Substitutions in a minibinder against a peptidyl-prolyl cis-trans isomerase

The target was a peptidyl-prolyl cis-trans isomerase from leotiomyceta.

Target sequence: MAPKNKGKGKASGKSDTNDDAASSKLKSANSINVRHILCEKHSRKEEALAKLREGVKFDEVAREFSEDKARQGGSLGWKTRGSLHGDFEKVAYELEPSSTSSPKYAEVKTGFGYHIIMVEGRK

Starting binder sequence: MSEEERRELRRMYRRYRREFRRQLREIERYSRANQVPPYMLLIFRRMFREFRRAYRIEDVDAFLDYVDELREAFEAFREYVRSAERRQ

Modelled complex:
Amino acid sequence: MAPKNKGKGKASGKSDTNDDAASSKLKSANSINVRHILCEKHSRKEEALAKLREGVKFDEVAREFSEDKARQGGSLGWKTRGSLHGDFEKVAYELEPSSTSSPKYAEVKTGFGYHIIMVEGRK
Amino acid sequence: MSEEERRELRRMYRRYRREFRRQLREIERYSRANQVPPYMLLIFRRMFREFRRAYRIEDVDAFLDYVDELREAFEAFREYVRSAERRQ
């Protein structure tokens, strides 16, 4: 267990030690089961995030706000490594699996808008 | 806005409208063939509609922003298609 650092004003240079925290507890995976909420407009994405913070289930927020796969609660299903859009894939493979009722999620922007991403499984 | 500026905006609009209409038709073809997610068509159509509206109300800043957004969206579409073709 790494000790907790309370350093204030600690200036760190370039972070080439980068991947110490990257997916440190995740097993390597070749496929992930992915959901996302896609919103073209930033304001709509912020509304979706507000609902998630209120505890509304991820798939329910997707049904209300997502501009992709809304009727499937945002589900993209199982996707093999290499089959997703670049930044989306990078973010998704770093996520711990979680459930729609207690989601762990991250954001990414693409040319089609703002994505909120969660992963339900890895294999 | 001066008459000269309106004339230049009109020329620019007609050029971009032609470009984005071709792109929209391409996305429509892929969408009808189920080769891209439906949101690509829906969002590109919305952006194109707003681009035209921005021109109609002479909102030059919004117009230029939508030009950039449409270009970014089309590039993302192309990358998706290119990636999918490599998987076949």

Every structure and effect reported here came from a computed model of the interface, and none was measured.

1. The first candidate carried Y39Q/E72D/A73F. In the starting binder, Y39 of helix 2 lay against target L38, D68 and F112, while in helix 3, E72 grazed target K109 and G111 and A73 met F112. The combination was computed to be strongly unfavorable, and the starting binder remained the parent sequence. No reliable bound arrangement emerged. Losing the ring at 39 or crowding position 73 could have disturbed the fit around F112, but the effects were not separated.

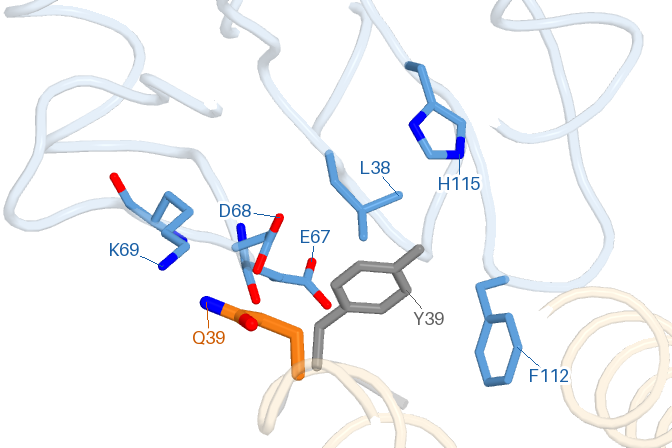
Y39Q is overlaid on the parent's pose near target L38, D68 and F112, with the old side chain gray, the new one orange and target residues blue. Only one of the repeated predictions is pictured each time, with dashes for its possible hydrogen bonds; the text counts only contacts that most of the models share.

2. A76D put a carboxylate in place of a helix 3 methyl group that touched target F112. Predicted binding was essentially unchanged, and the substitution was not kept. D76 contacted target F112 and H85 and hydrogen-bonded to H85 and the G111 backbone. Binder Y39 also reached target H36 and H115, and binder Y80 bonded to the target S83 backbone. The cost of partly burying a charge may have offset these additions.

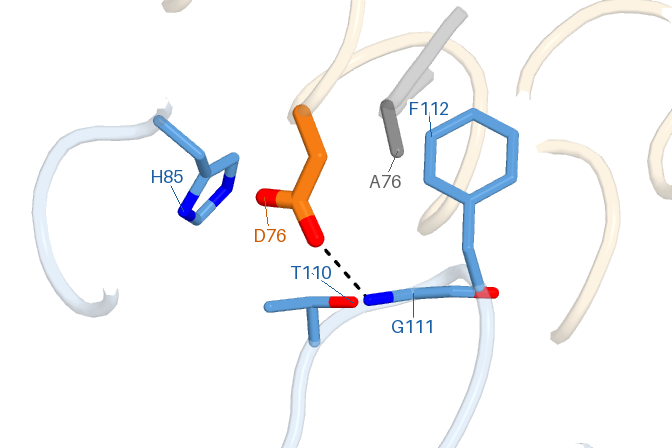
A76D is shown with target H85, T110, G111 and F112.

3. P37V replaced a binder loop proline that had no lasting contact with the target. This candidate came out far behind in the prediction and was dropped. The binder could no longer be placed with confidence, which direct contacts did not explain. Proline restricts the backbone, so it may have helped to position the start of helix 2 and the nearby Y39.

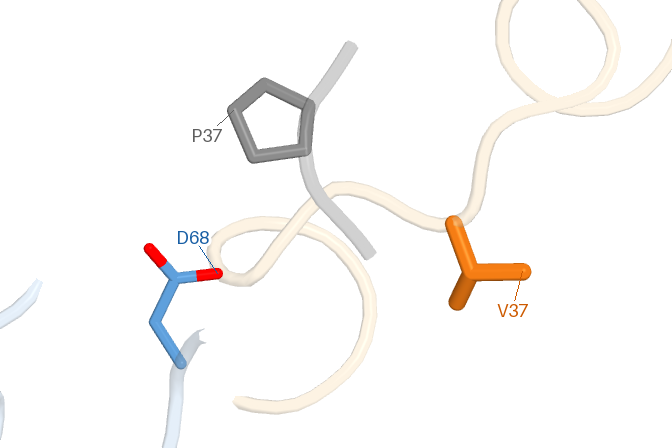
P37V is overlaid on the parent's pose near target D68.

4. I43V/E69S/A73L altered three interface residues. Binder I43 had rested on target L38, E40 and F112, E69 had sat near the like charge of target E40, and A73 had touched F112. Predicted binding was greatly reduced, and the parent sequence stood. The model gave no dependable complex. Any relief of repulsion at 69 was perhaps outweighed by poorer packing at 43, 73 or both.

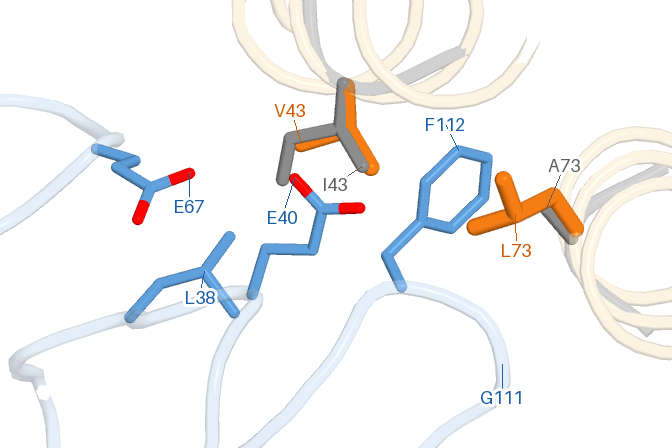
I43V and A73L are overlaid on the parent's pose beside target L38, E40 and F112.

5. A76S added a hydroxyl to the binder alanine beside target F112. The substitution was predicted to be beneficial, and this candidate became the parent sequence. S76 kept the F112 contact and hydrogen-bonded to the target G111 backbone, while binder Y80 settled against target H85. Aspartate had reached the same backbone without a net gain, so the advantage of serine probably lay in making the bond with a small, uncharged group.

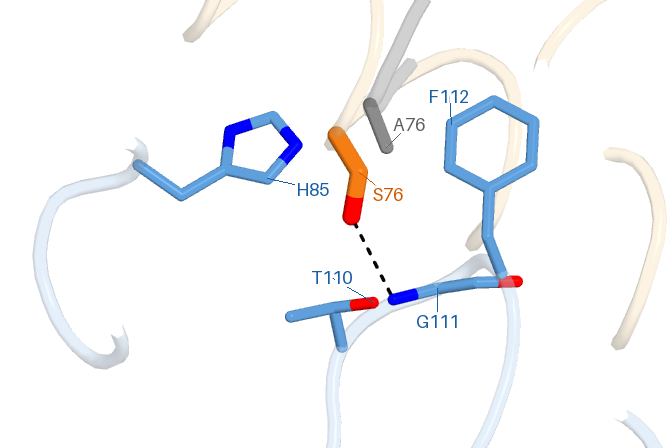
A76S is shown with target H85, T110, G111 and F112.

6. F74Y added a hydroxyl to a helix 3 ring that made no persistent contact with the target. It was predicted to be neutral and was not carried forward. The tyrosine likewise stayed out of the interface, which probably accounted for the tolerance.

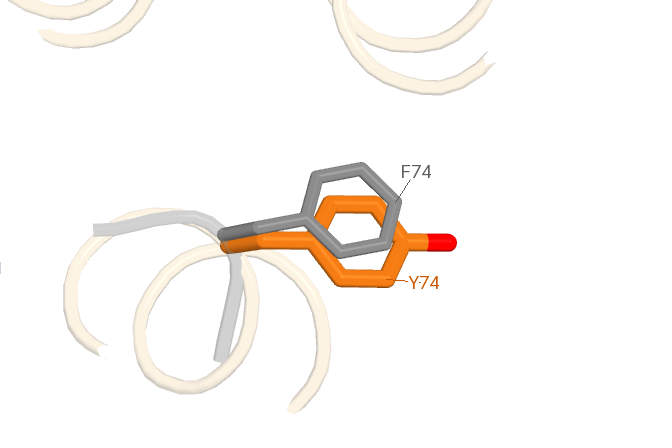
F74Y is shown with no target residue close enough to be drawn.

7. In E4R/V36I/R87S, binder E4 of helix 1 and V36 of the loop had no regular target partners, whereas R87 lay against target G82 and hydrogen-bonded to its backbone. The candidate came out about level in the prediction, leaving the parent sequence in place. R4 and I36 found no partners either, and S87 touched G82 without the hydrogen bond. The long, charged side chain at 87 thus appeared dispensable, at least in this combination.

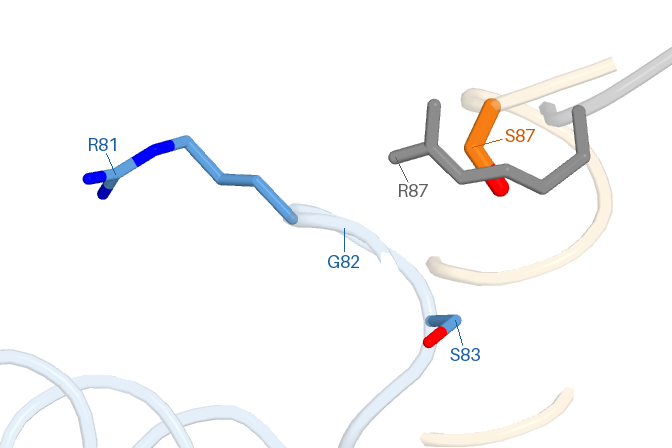
R87S is shown with target R81, G82 and S83.

8. The next candidate was M40H/I43Y/R87N. Binder M40 had touched target F112, I43 had met L38, E40 and F112, and R87 had bonded to the G82 backbone. The set was predicted to be strongly deleterious and was discarded. No trustworthy binding geometry was found. Rigid, partly polar rings may have fitted badly where two aliphatic side chains had covered F112, although no single substitution could be blamed.

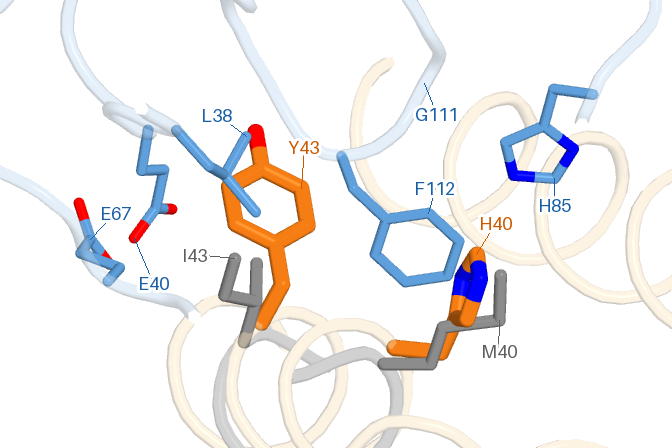
I43Y and M40H are overlaid on the parent's pose near target L38, E40, H85 and F112.

9. M40K/Y66D/A73W replaced two binder residues that contacted target F112, M40 and A73, along with Y66, which only brushed target K41. Predicted binding was sharply reduced, and none of the three was kept. The binder's position became uncertain. Plausible causes included a charge at 40 next to the nonpolar target ring and an indole at 73 where a methyl group had fitted.

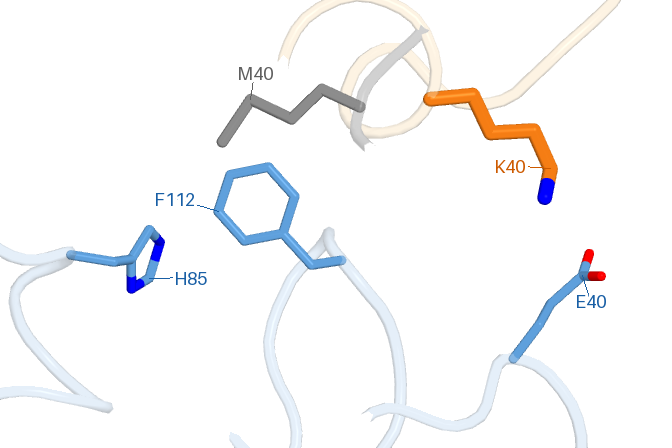
M40K is shown with target E40, H85 and F112.

10. Y39M/F77L/R87V introduced three aliphatic side chains. Binder Y39 had contacted target L38, D68 and F112, F77 had leaned on F112, and R87 had bonded to the G82 backbone. The result was computed to be highly unfavorable, so the parent sequence was retained. New contacts could not be assigned reliably. Since 39 and 77 stayed hydrophobic, aromatic shape may have mattered at one or both, though an effect of V87 was not excluded.

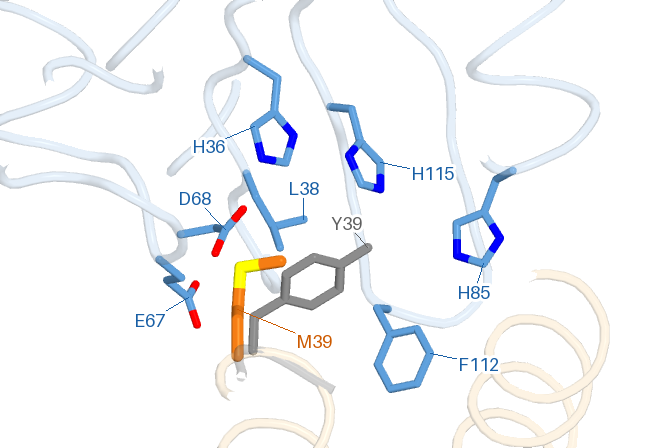
Y39M is overlaid on the parent's pose near target H36, L38, D68 and F112.

11. I43V, this time alone, removed one carbon from the binder side chain that spanned target L38, E40 and F112. It came out far behind in the prediction and was set aside. Even this conservative substitution left no well-defined complex, suggesting that the full reach of isoleucine was needed to fill the space among those residues. It could also have been enough to account for the fourth candidate's result.

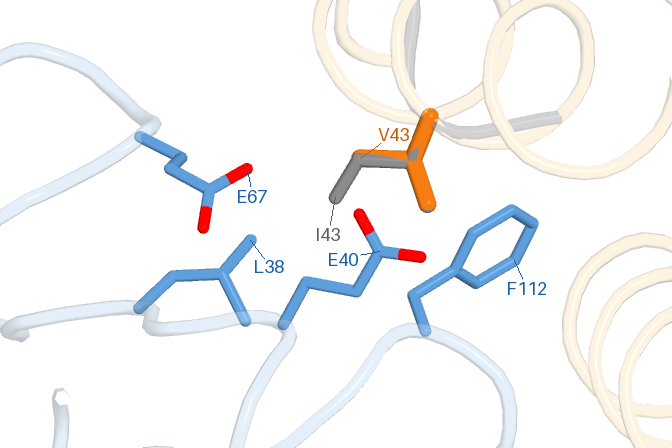
I43V is overlaid on the parent's pose with target L38, E40, E67 and F112.

12. In I43W/S76L/Y80Q, binder I43 had contacted target L38, E40 and F112, S76 had touched F112 and bonded to the G111 backbone, and Y80 had rested on H85. Together the substitutions were predicted to be severely deleterious, and they were dropped. The model did not settle on a binding mode. Leucine could not supply the serine hydroxyl's bond, and tryptophan may have overfilled position 43, but their shares were unresolved.

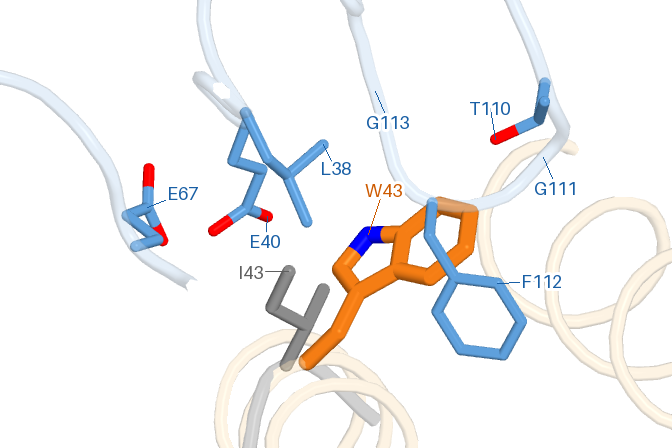
I43W is overlaid on the parent's pose near target L38, E40, G111 and F112.

13. Y39R/F77W/Y80H exchanged three aromatic binder residues. Y39 had met target L38, D68 and F112, F77 had met F112, and Y80 had met H85. Predicted binding was much reduced, and the parent sequence stayed as it was. The complex was too uncertain to establish any pairing of R39 with target D68. A charge at 39 or a larger ring at 77 may have spoiled the packing around F112.

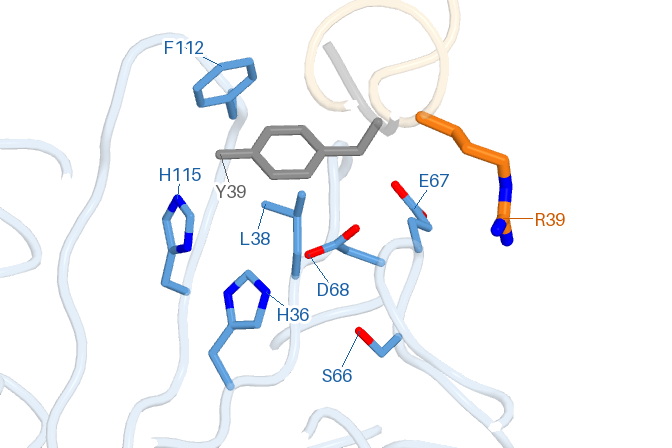
Y39R is shown with target L38, E67, D68 and F112.

14. L42T/E69D/R87S involved binder L42, which had no consistent target contact, E69, which lay near the negative charge of target E40, and R87, which bonded to the target G82 backbone. This candidate came out ahead in the prediction and became the parent sequence. D69 lay against target K4 and formed a salt bridge with it, S87 bonded to the G82 backbone, and T42 remained outside the interface. The shorter acid had apparently traded a repulsion for an attraction. That was a plausible source of the gain, but E69D was never tested alone.

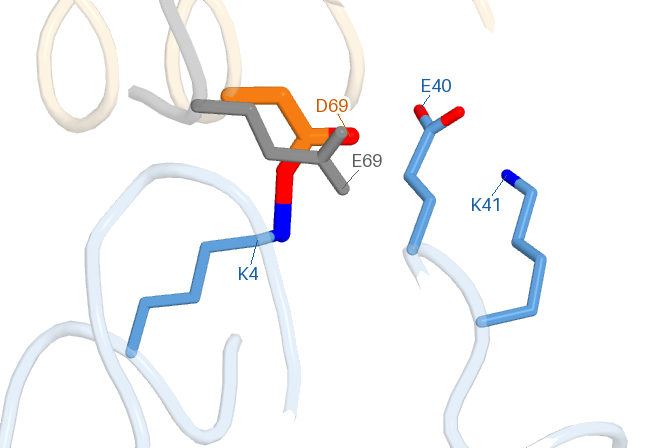
E69D is shown with target K4, E40 and K41.

15. M40F/R46K/Y80F replaced binder M40, which touched target F112, R46, which formed salt bridges with target E40 and E67, and Y80, which lay on target H85. The combination was computed to be strongly unfavorable and was not adopted. F40 still met F112, K46 kept both salt bridges, and F80 contacted target S83, L84 and H85. Binder Y39 gained target H36 and H115, and the A73 backbone bonded to that of target G111, but binder F77 lost its contact with F112. The new ring at 40 may have displaced F77, though the contacts did not clearly explain so large a loss.

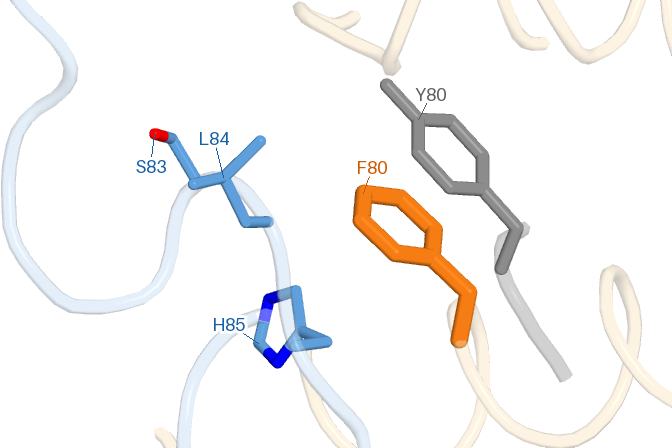
Y80F is shown with target S83, L84 and H85.

16. A73M lengthened the small binder side chain that faced target F112. Predicted binding was greatly reduced, and the parent sequence was kept. M73 still touched F112, binder E72 met target G111, and binder Y80 bonded to the target S83 backbone, but the salt bridge from D69 to target K4 disappeared. The extra bulk probably shifted helix 3, a reading consistent with the earlier combinations that put phenylalanine, leucine or tryptophan here.

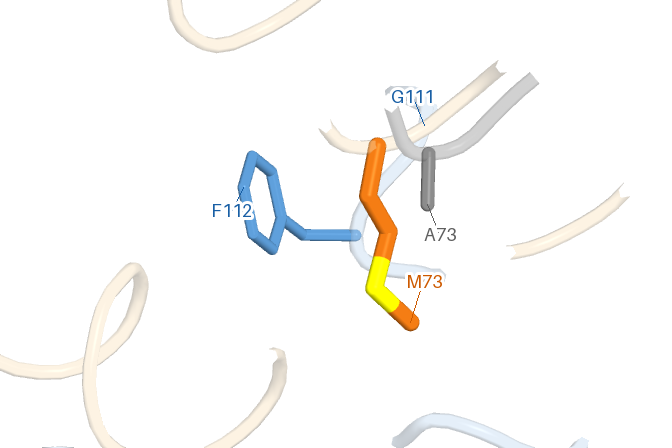
A73M is shown with target G111 and F112.

The best design was the fourteenth candidate, which carried L42T/E69D/A76S/R87S relative to the start. Its interface was modelled with confidence, and its predicted binding was greatly improved over that of the starting binder.

Final binder sequence: MSEEERRELRRMYRRYRREFRRQLREIERYSRANQVPPYMLTIFRRMFREFRRAYRIEDVDAFLDYVDDLREAFESFREYVRSAERSQ

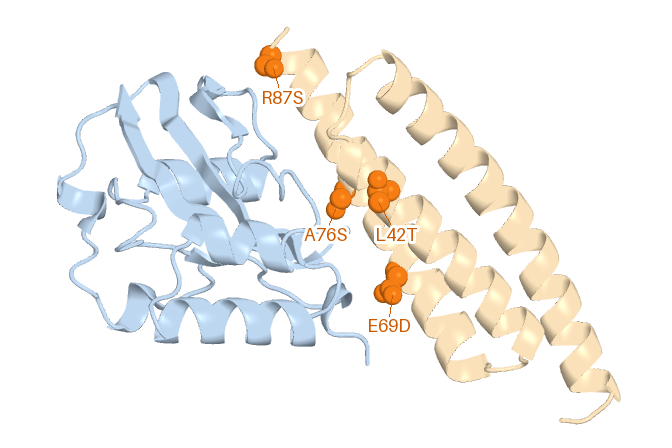
The final complex is shown with the target pale blue, the binder pale orange and the side chains that differ from the start as orange spheres.

Overall, the predictions favored a binder that closely enclosed target F112, using Y39, M40 and I43 from helix 2 and A73, S76 and F77 from helix 3. Single substitutions gave the clearest preferences: isoleucine over valine at 43, a small residue at 73, and at 76 a small, neutral hydrogen-bond partner for the target G111 backbone. Support for keeping the aromatic residues at 39, 77 and 80, the last against target H85, and the flexible, nonpolar methionine at 40 came only from combined substitutions.

Around this core, the favored design paired binder R46 with target E40 and E67, a short acid at 69 with target K4, and serine at 87 with the target G82 backbone. The predictions argued against shortening I43, enlarging A73 or replacing the loop proline at 37, and less directly against putting positive charge or larger rings beside target F112. Added contacts did not by themselves improve predicted binding, which appeared to depend more on preserving the fit around that ring.